The starting design is an 87-residue minibinder set against a DUF2442 domain-containing protein from unclassified Candidatus Hydrogenedentes.

The target sequence: MIRIVEAKAHDDYTVSLVFEDGVQGVVDLSHLKDKGLFHAWSDKTFFLSLQLGGDGALRWGEDIEICPDALYLRVTGKTPEDLFSIPIPETTHA

The starting design: GSLKSKIFRKTFKDKKGNEYVAEVDLNDGILSFKLNGKKIFEKMFAPLGENIEIEAELDEKTNKLYVWLYDLDTEKEFEYVRKIKKQ

Co-folded model of the target and the binder:
């Protein structure tokens, strides 16, 4: 699992990211803001309160999380096959 | 419903009759947990294939909810665990 080592939320629903392999980018998360618990991001102060967990995932409060692998694919444009290519029987923590 | 080709769900009850639902929506890449109809946790995850199985259970001794997603095409297993309040 690739880990995020730096993250910063912005008031336009984007997040700047640095991954442990040196990859960097900005991801637009606005497509989530009207879905389920992610609606809490309508409070911009809450969205800006983004924390990086010890496992390298993004967290808002106790109930909202984003897997770093999801963000890595968005930043790099890679497919899951590119990231998890052949053949590794493994359990992946998301 | 039967027309929801990218939503997978596992429902179970604990010994007190509380209803837990683990749901994966592949359209949005969102895993959610519901307790008695109320969402208590959501997580965005990396895309999976369209051919998956979902299992879920509560360990009542530890109050941990487990969800396992098994991708039937790649044979990879993903485990998600979340501690909840004692019911």
């Amino acid at each position: 699992m690739i880990r995020i080592v730096e993250a910063k939320a912005h008031d336009d629903y984007t997040v700047s990211l640095v991954f442990e392999d040196g990859v960097q980018g900005v991801v637009d998360l606005s497509h989530l803001k009207d879905k389920g618990l992610f609606h809490a991001w309508s409070d911009k102060t809450f969205f800006l309160s983004l924390q990086l967990g010890g496992d390298g995932a993004l967290r808002w409060g106790e109930d909202i999380e984003i897997c770093p692998d999801a963000l890595y694919l968005r930043v790099t444009g890679k497919t899951p096959e590119d990231l998890f290519s052949i053949p590794i029987p493994e359990t992946t923590h998301a | 419903g039967s027309l929801k080709s990218k939503i997978f769900r596992k429902t179970f009850k604990d010994k007190k009759g509380n209803e837990y639902v683990a749901e994966v929506d592949l359209n949005d890449g969102i895993l959610s947990f519901k307790l008695n109809g109320k969402k208590i946790f959501e997580k965005m995850f990396a895309p999976l294939g369209e051919n998956i199985e979902i299992e879920a259970e509560l360990d009542e001794k530890t109050n941990k909810l487990y969800v396992w997603l098994y991708d039937l095409d790649t044979e990879k297993e993903f485990e998600y665990v979340r501690k909840i309040k004692k019911q």

The binder's fourth strand runs alongside the target's strand from Asp63 to Ile66, with binder Glu42 and Met44 making backbone hydrogen bonds to the target. Binder Ile30 rests against target Leu32, Lys35 and Phe38, while binder Asp28, Lys43 and Arg82 form salt bridges with target Lys35, Glu65 and Asp63, respectively. The binder's seventh strand also reaches the target's tail, around Phe84 and beyond.

Every structure and every change in binding here is a computed prediction, unconfirmed by measurement. Each candidate is made from the best design so far and compared with it. Swapped residues always belong to the binder.

## Candidate 1

What happens to affinity with Lys43 to Trp, Met44 to Leu, Lys76 to Val and Arg82 to Tyr? Predicted affinity falls sharply. The candidate has no reliable placement on the target, so its contacts are unknown. Losing the salt bridges to target Glu65 and Asp63 may contribute, but no single swap can be blamed. The starting design stays.

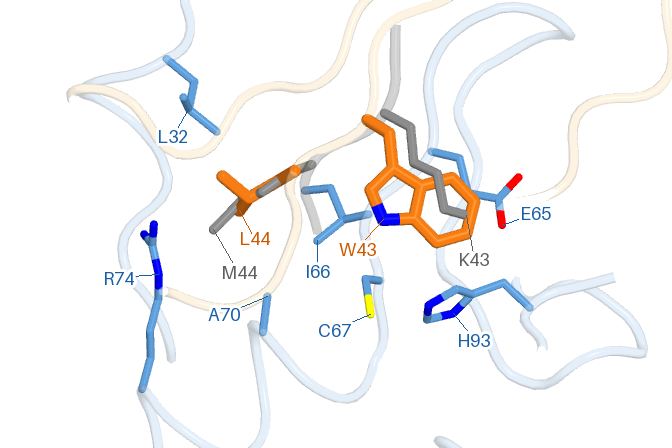
Met44 to Leu and Lys43 to Trp near target Glu65, Ile66 and Cys67, with old side chains gray, new ones orange and target residues blue. These views use one predicted model apiece and draw its polar contacts as dashes; the text counts only contacts that most of the models share.

## Candidate 2

Does Glu42 to Tyr weaken binding? No, it is predicted to strengthen it greatly. Tyrosine gives up the glutamate's hydrogen bond to the backbone of target Leu37, but keeps the strand pairing and the contacts with target Gly36 and Leu37, and adds target Phe38. A broad, uncharged ring probably suits this greasy patch better than an acid, which is costly to shield from water. Tyr42 is carried forward.

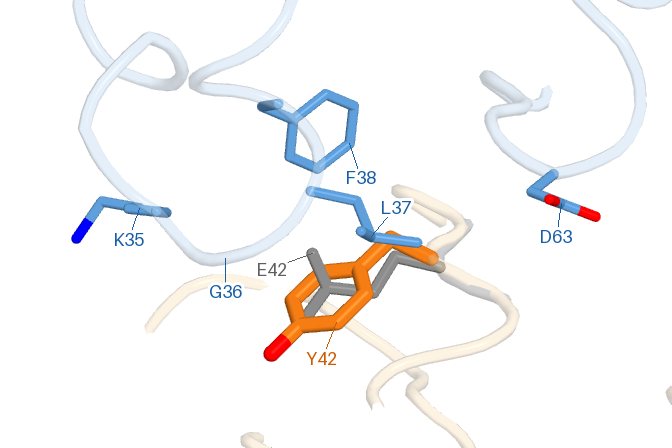
Glu42 to Tyr beside target Gly36, Leu37 and Phe38.

## Candidate 3

Put plainly, do Tyr42 to Ala, Lys76 to His and Phe78 to Tyr help or harm? They harm predicted binding. Alanine still touches target Leu37 and Phe38 but loses Gly36. His76 and Tyr78 both meet target Phe84, though position 76 no longer reaches target Ile86. Losing the ring at 42 is a plausible cause, but it is not tested alone here. None is kept.

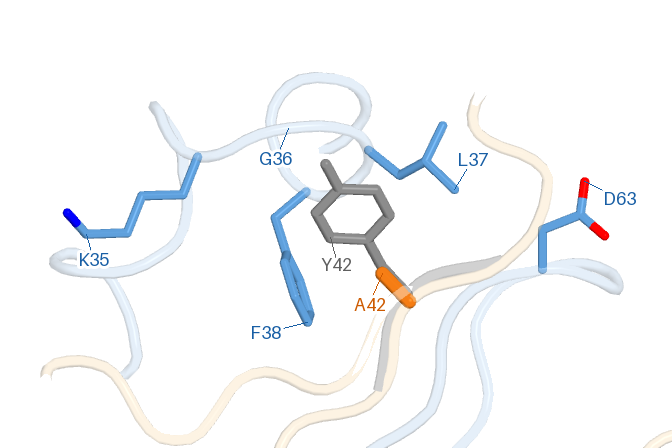
Tyr42 to Ala beside target Gly36, Leu37 and Phe38.

## Candidate 4

How does affinity respond to Tyr42 to Ala, Met44 to Tyr and Lys76 to His? It is computed to fall. Tyr44 keeps methionine's contacts with target Leu32 and Ile66, adds target His31, Ala70 and Leu71, and hydrogen bonds to target Arg74. His76 bonds to the backbone of target Phe84. Ala42 again loses target Gly36, and the smaller side chain may cost more than those gains supply. The set is dropped.

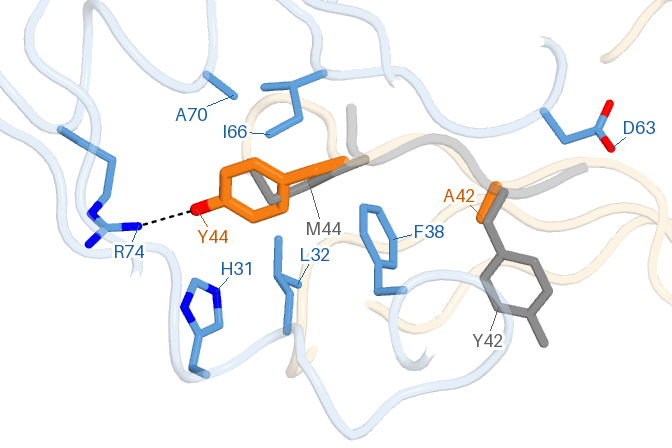
Met44 to Tyr and Tyr42 to Ala, with target His31, Leu32, Phe38 and Arg74.

## Candidate 5

Do Met44 to Tyr, Phe45 to Ile and Lys76 to His make a weaker binder? No, a stronger one, by prediction. Tyr44 again nestles among target His31, Leu32, Ile66, Ala70 and Leu71, a largely nonpolar site where its hydroxyl can bond to target Arg74. His76 bonds to the backbone of target Phe84, and Ile45, like the phenylalanine, only grazes the target.

This candidate differs from the previous one only at 42 and 45, which suggests that Ala42 was the liability there. All three swaps are carried forward and share the credit.

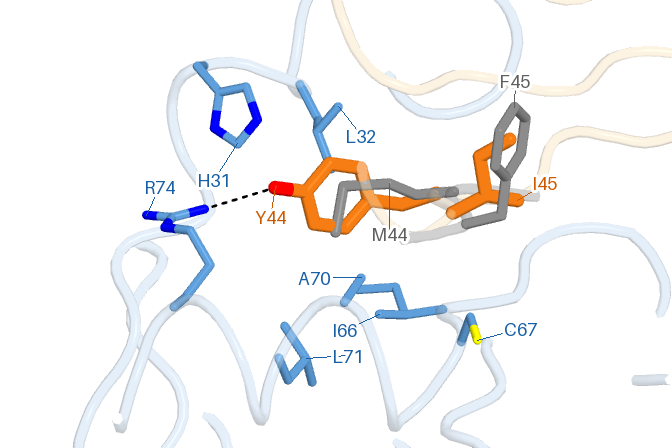
Met44 to Tyr and Phe45 to Ile, with target His31, Leu32, Ile66, Ala70 and Arg74.

## Candidate 6

Does Tyr42 to Asp help or harm? It harms, in the prediction. Aspartate bonds to the backbone of target Leu37 and touches Leu37 and Phe38, but misses Gly36. This lone swap supports the idea that a hydrogen bond from an acid cannot make up for the ring's coverage. Tyr42 stays.

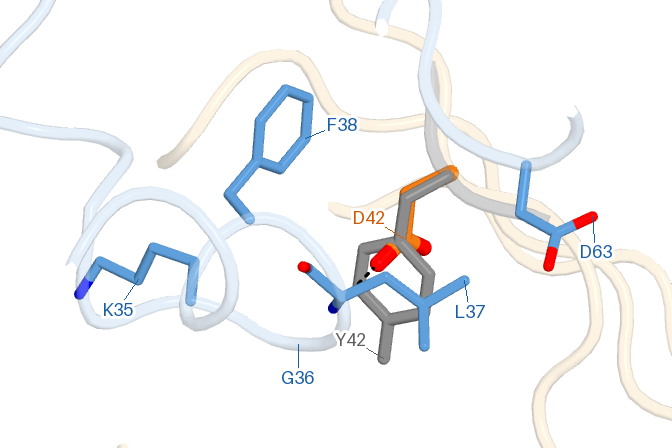
Tyr42 to Asp beside target Gly36, Leu37 and Phe38.

## Candidate 7

What do Ile30 to Leu, Tyr42 to Glu and Ile45 to Leu do to affinity? Modelled affinity drops. Leu30 loses target Leu32, and Glu42 trades contact with target Gly36 for a bond to the Leu37 backbone. Position 45 stays peripheral. A new salt bridge from binder Lys85 to target Glu62 does not rescue the set. The result fits the earlier showing of acids at 42, and nothing is kept.

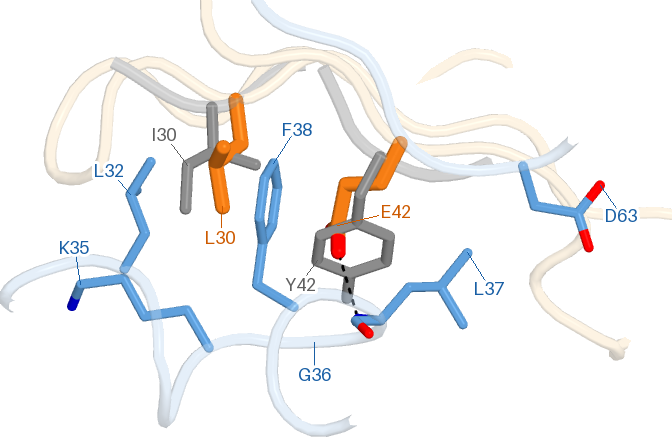
Tyr42 to Glu and Ile30 to Leu, with target Leu32, Gly36, Leu37 and Phe38.

## Candidate 8

Is binding weaker with Lys39 to Val, Lys43 to Asn and His76 to Tyr? Yes, it is predicted to be much weaker, with no trustworthy bound structure. Lys39 had lain against target Gly36 and Leu37, and His76 against target Phe84. Lys43 had paired with target Glu65, a salt bridge that neutral asparagine cannot form. As in candidate 1, its loss is a suspect rather than a proven cause. All three are discarded.

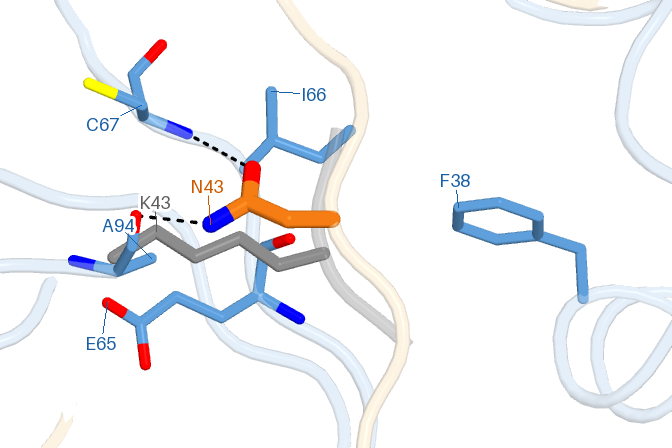
Lys43 to Asn near target Glu65, Ile66 and Cys67.

## Candidate 9

Do Ile30 to Gln, Lys39 to Leu, Tyr42 to Phe and Glu79 to Phe help or harm? They harm predicted binding badly and leave the placement uncertain. Positions 30, 39 and 42 had together covered the target from Leu32 to Phe38, while Glu79 touched target His93. Polar glutamine may suit target Leu32 and Phe38 poorly, but the cause is unresolved, and Phe42 cannot be judged separately. None is retained.

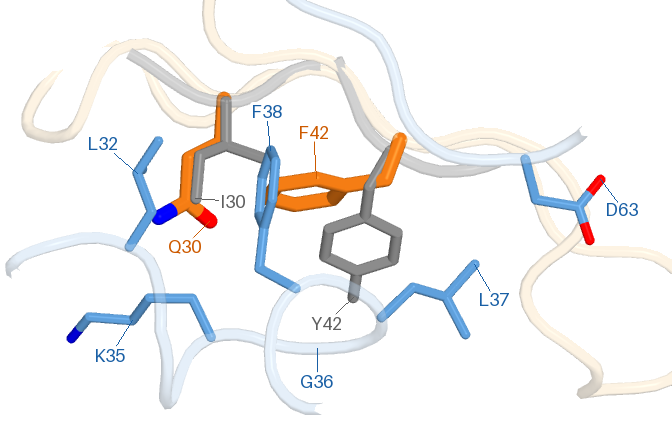
Tyr42 to Phe and Ile30 to Gln, laid onto the earlier design's pose, near target Leu32, Leu37 and Phe38.

## Candidate 10

Where does affinity go with Tyr42 to Ile, Tyr44 to Phe and His76 to Phe? It is expected to fall steeply, and no dependable complex emerges. The swaps remove the ring over target Leu37 and Phe38, the hydroxyl that bonded to target Arg74, and the histidine that bonded to target Phe84. Staying hydrophobic is apparently not enough. The best design so far stands.

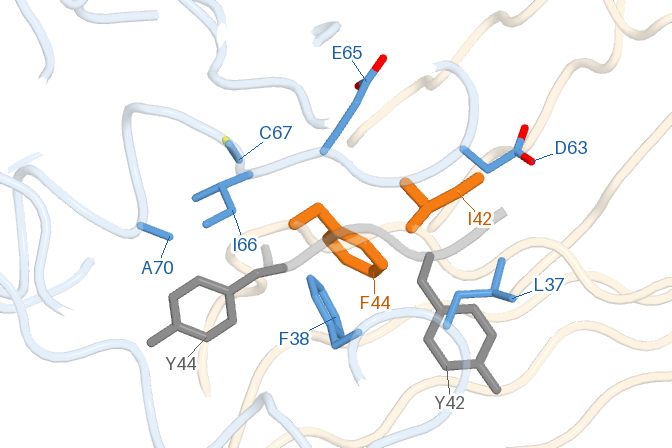
Tyr44 to Phe and Tyr42 to Ile, laid onto the earlier design's pose, near target Leu37, Phe38 and Ile66.

## Candidate 11

Do Ser2 to Asn, Ala46 to Val, Thr74 to Ile and Arg82 to Lys weaken binding? No, computed binding strengthens. Val46 keeps target Asp69 and exchanges Ala70 for Pro80 and Phe84. Ile74 meets target Pro80 and Glu81, where threonine had no lasting contact. Lys82 keeps the bond to the backbone of target Glu62 but loses the salt bridge with Asp63, and position 2 stays clear of the interface. Added nonpolar contact around target Pro80 may explain the gain, though no swap is isolated. All four are carried forward.

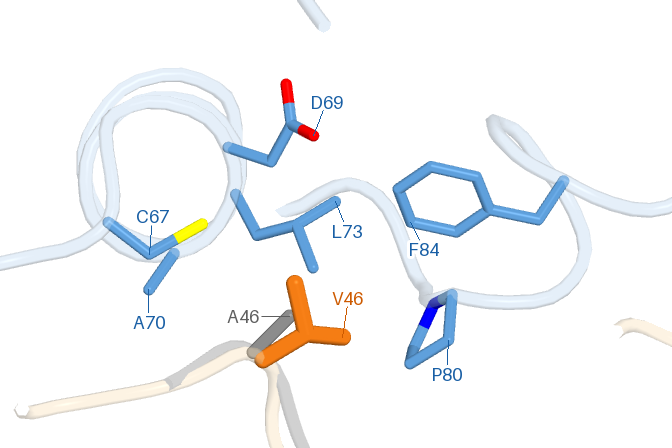
Ala46 to Val, with target Asp69, Ala70, Pro80 and Phe84.

## Candidate 12

Are Ile30 to Phe, Ile40 to Pro, Tyr42 to Met and Tyr44 to Met a help or a harm? They do great harm to predicted binding. Phe30 and Met42 keep their predecessors' neighbours, but Met44 retains only target Ile66 and the strand pairing, losing the wider site and the bond to target Arg74. Pro40 touches target Leu37, yet proline lacks a backbone NH and may disturb the binder's strand. The set is dropped.

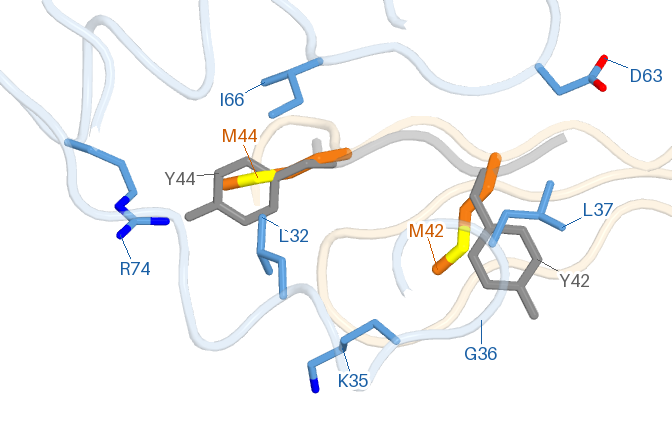
Tyr44 to Met and Tyr42 to Met, with target Leu32, Leu37, Ile66 and Arg74.

## Candidate 13

What happens with Asp28 to Ala, Ile45 to Leu, Ile74 to Ala and Phe78 to Tyr? Predicted affinity falls a long way. Ala28 cannot form the salt bridge with target Lys35, and Ala74 leaves target Pro80 and Glu81 for Phe84. Positions 45 and 78 keep their contacts, but binder Tyr44 slips from target His31 and Leu71. Several parts of the interface seem to loosen together, and none of the swaps is kept.

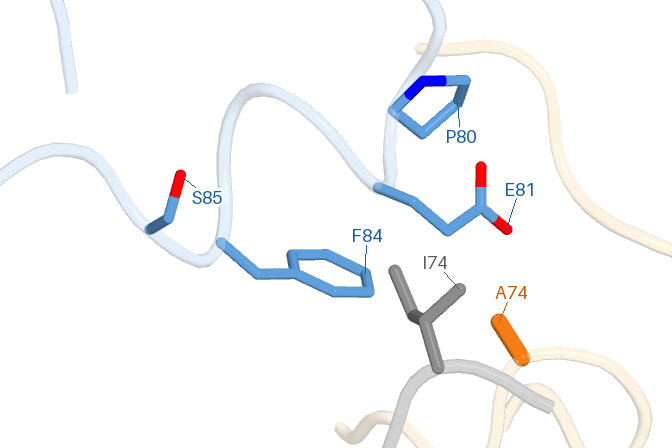
Ile74 to Ala near target Pro80, Glu81 and Phe84.

## Candidate 14

Do Tyr42 to Ala, Tyr44 to Met, His76 to Arg and Phe78 to Arg make a weaker binder? Yes, weaker as modelled. Ala42 loses target Gly36, and Met44 loses target His31, Ala70, Leu71 and Arg74. Both arginines touch target Phe84, and Arg76 bonds to its backbone, but this apparently cannot offset the loss of both tyrosines. All four are set aside.

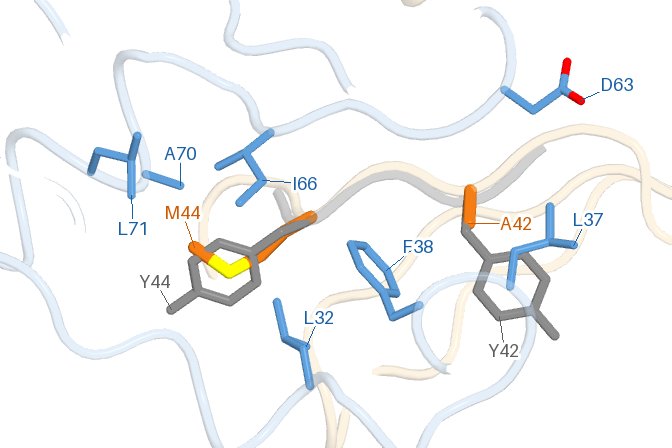
Tyr44 to Met and Tyr42 to Ala, with target Leu32, Leu37, Phe38 and Ile66.

## Candidate 15

Would Ile30 to Lys, Ile40 to Ser, Phe41 to Gln and Tyr42 to Gln help or harm? They are predicted to harm severely, and the binder has no convincing position on the target. Ile30 and Tyr42 had covered target Phe38, Phe41 had lain along target Asp63 and Glu65, and Ile40 was marginal. Making them all polar probably removes much of the benefit of burying this surface. Nothing is carried forward.

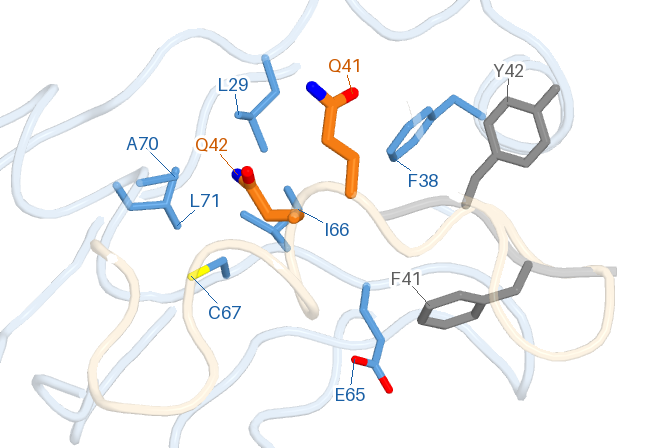
Tyr42 to Gln and Phe41 to Gln, laid onto the earlier design's pose, near target Phe38, Glu65 and Ile66.

## Candidate 16

How does affinity change with Asp28 to Arg, Ile40 to Leu and Phe78 to Met? Computed affinity drops sharply. Arg28 puts a positive charge beside target Lys35, where there had been a salt bridge. Met78 only brushes target Phe84, and position 40 remains marginal. Repulsion is a likely contributor, consistent with candidate 13 also faring poorly without Asp28. The swaps are discarded.

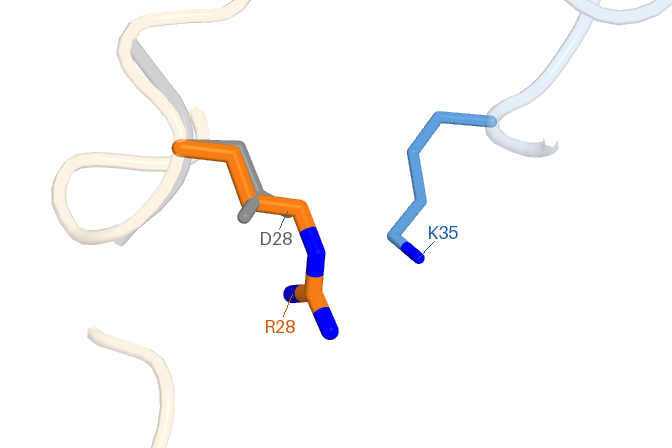
Asp28 to Arg beside target Lys35.

## Candidate 17

Is the binder weaker with Ile40 to Leu, Tyr42 to Trp, Ile45 to Met and His76 to Arg? Yes, the prediction is weaker. The new residues have the same neighbours as the old, including target Gly36, Leu37 and Phe38 for Trp42, so their own contacts do not explain it. Elsewhere, binder Tyr44 loses target His31 and Leu71, and binder Ile74 loses target Pro80, perhaps from a shift in seating. None is kept.

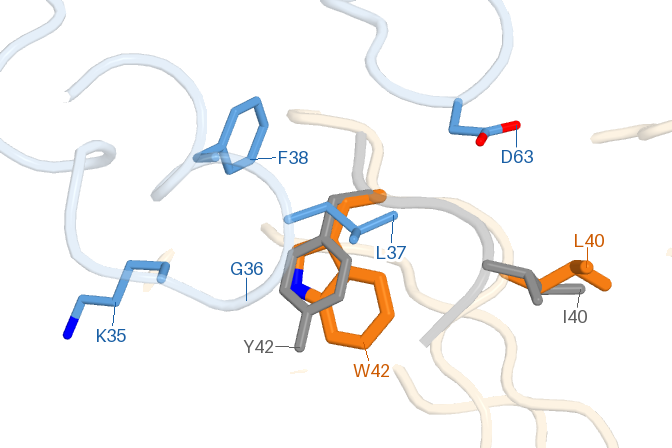
Tyr42 to Trp and Ile40 to Leu near target Leu37, Phe38 and Asp63.

## Candidate 18

In plain terms, do Tyr42 to Trp, Ile74 to Tyr and His76 to Leu help or harm? They harm expected binding. Trp42 again touches the same residues as tyrosine. Tyr74 and binder Val46 both lose target Pro80, although Leu76 picks it up while keeping target Phe84. The fit around that proline may be poorer, but the swaps cannot be separated. The best design so far is unchanged.

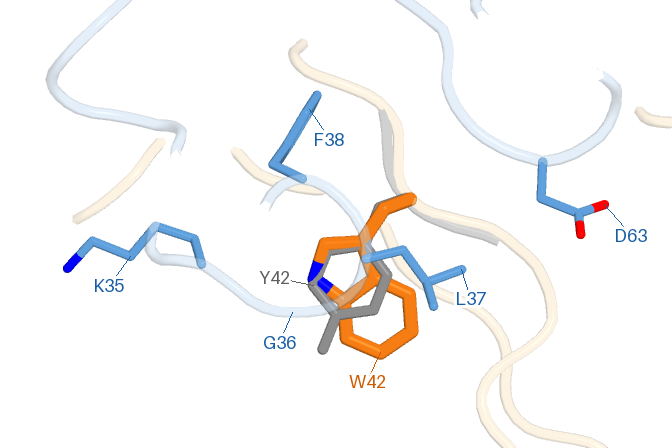
Tyr42 to Trp beside target Gly36, Leu37 and Phe38.

## The resulting design

The best design overall is candidate 11: GNLKSKIFRKTFKDKKGNEYVAEVDLNDGILSFKLNGKKIFYKYIVPLGENIEIEAELDEKTNKLYVWLYDLDIEHEFEYVKKIKKQ

It carries Ser2 to Asn, Glu42 to Tyr, Met44 to Tyr, Phe45 to Ile, Ala46 to Val, Thr74 to Ile, Lys76 to His and Arg82 to Lys. It is predicted to bind far better than the starting design, with a confidently modelled interface.

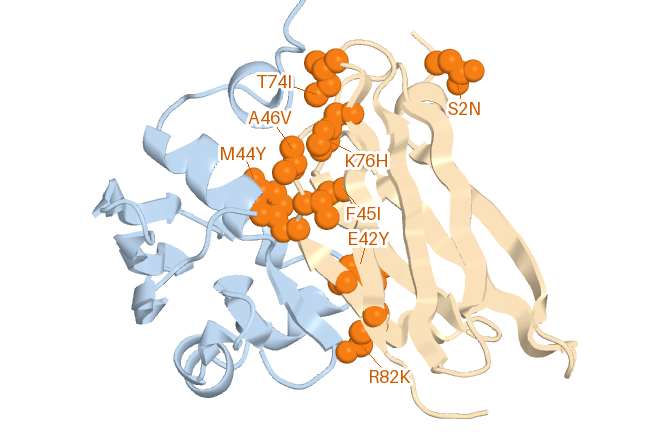
The whole final complex, with the target pale blue, the binder pale orange and side chains that differ from the start as orange spheres.

## What this target wants

The predictions favor a binder strand paired with target Asp63 to Cys67 and carrying tyrosines at 42 and 44. Tyr42, covering target Gly36, Leu37 and Phe38, has the clearest support, beating both acids in single swaps. Tyr44 fills the site around target Leu32 and Ile66 and bonds to target Arg74.

With less certainty, since these positions changed only in groups, they favor branched nonpolar side chains at binder 30, 46 and 74, facing target Phe38 and Pro80, and His76 and Phe78 against target Phe84. They also favor complementary charges, with binder Asp28 opposite target Lys35 and binder Lys43 opposite target Glu65.

The predictions argue against acids or alanine at 42, a positive charge at 28, proline in the pairing strand and polar replacements across the hydrophobic face. Size alone offers no evident advantage, as neither candidate with Trp42 improves on the design with tyrosine.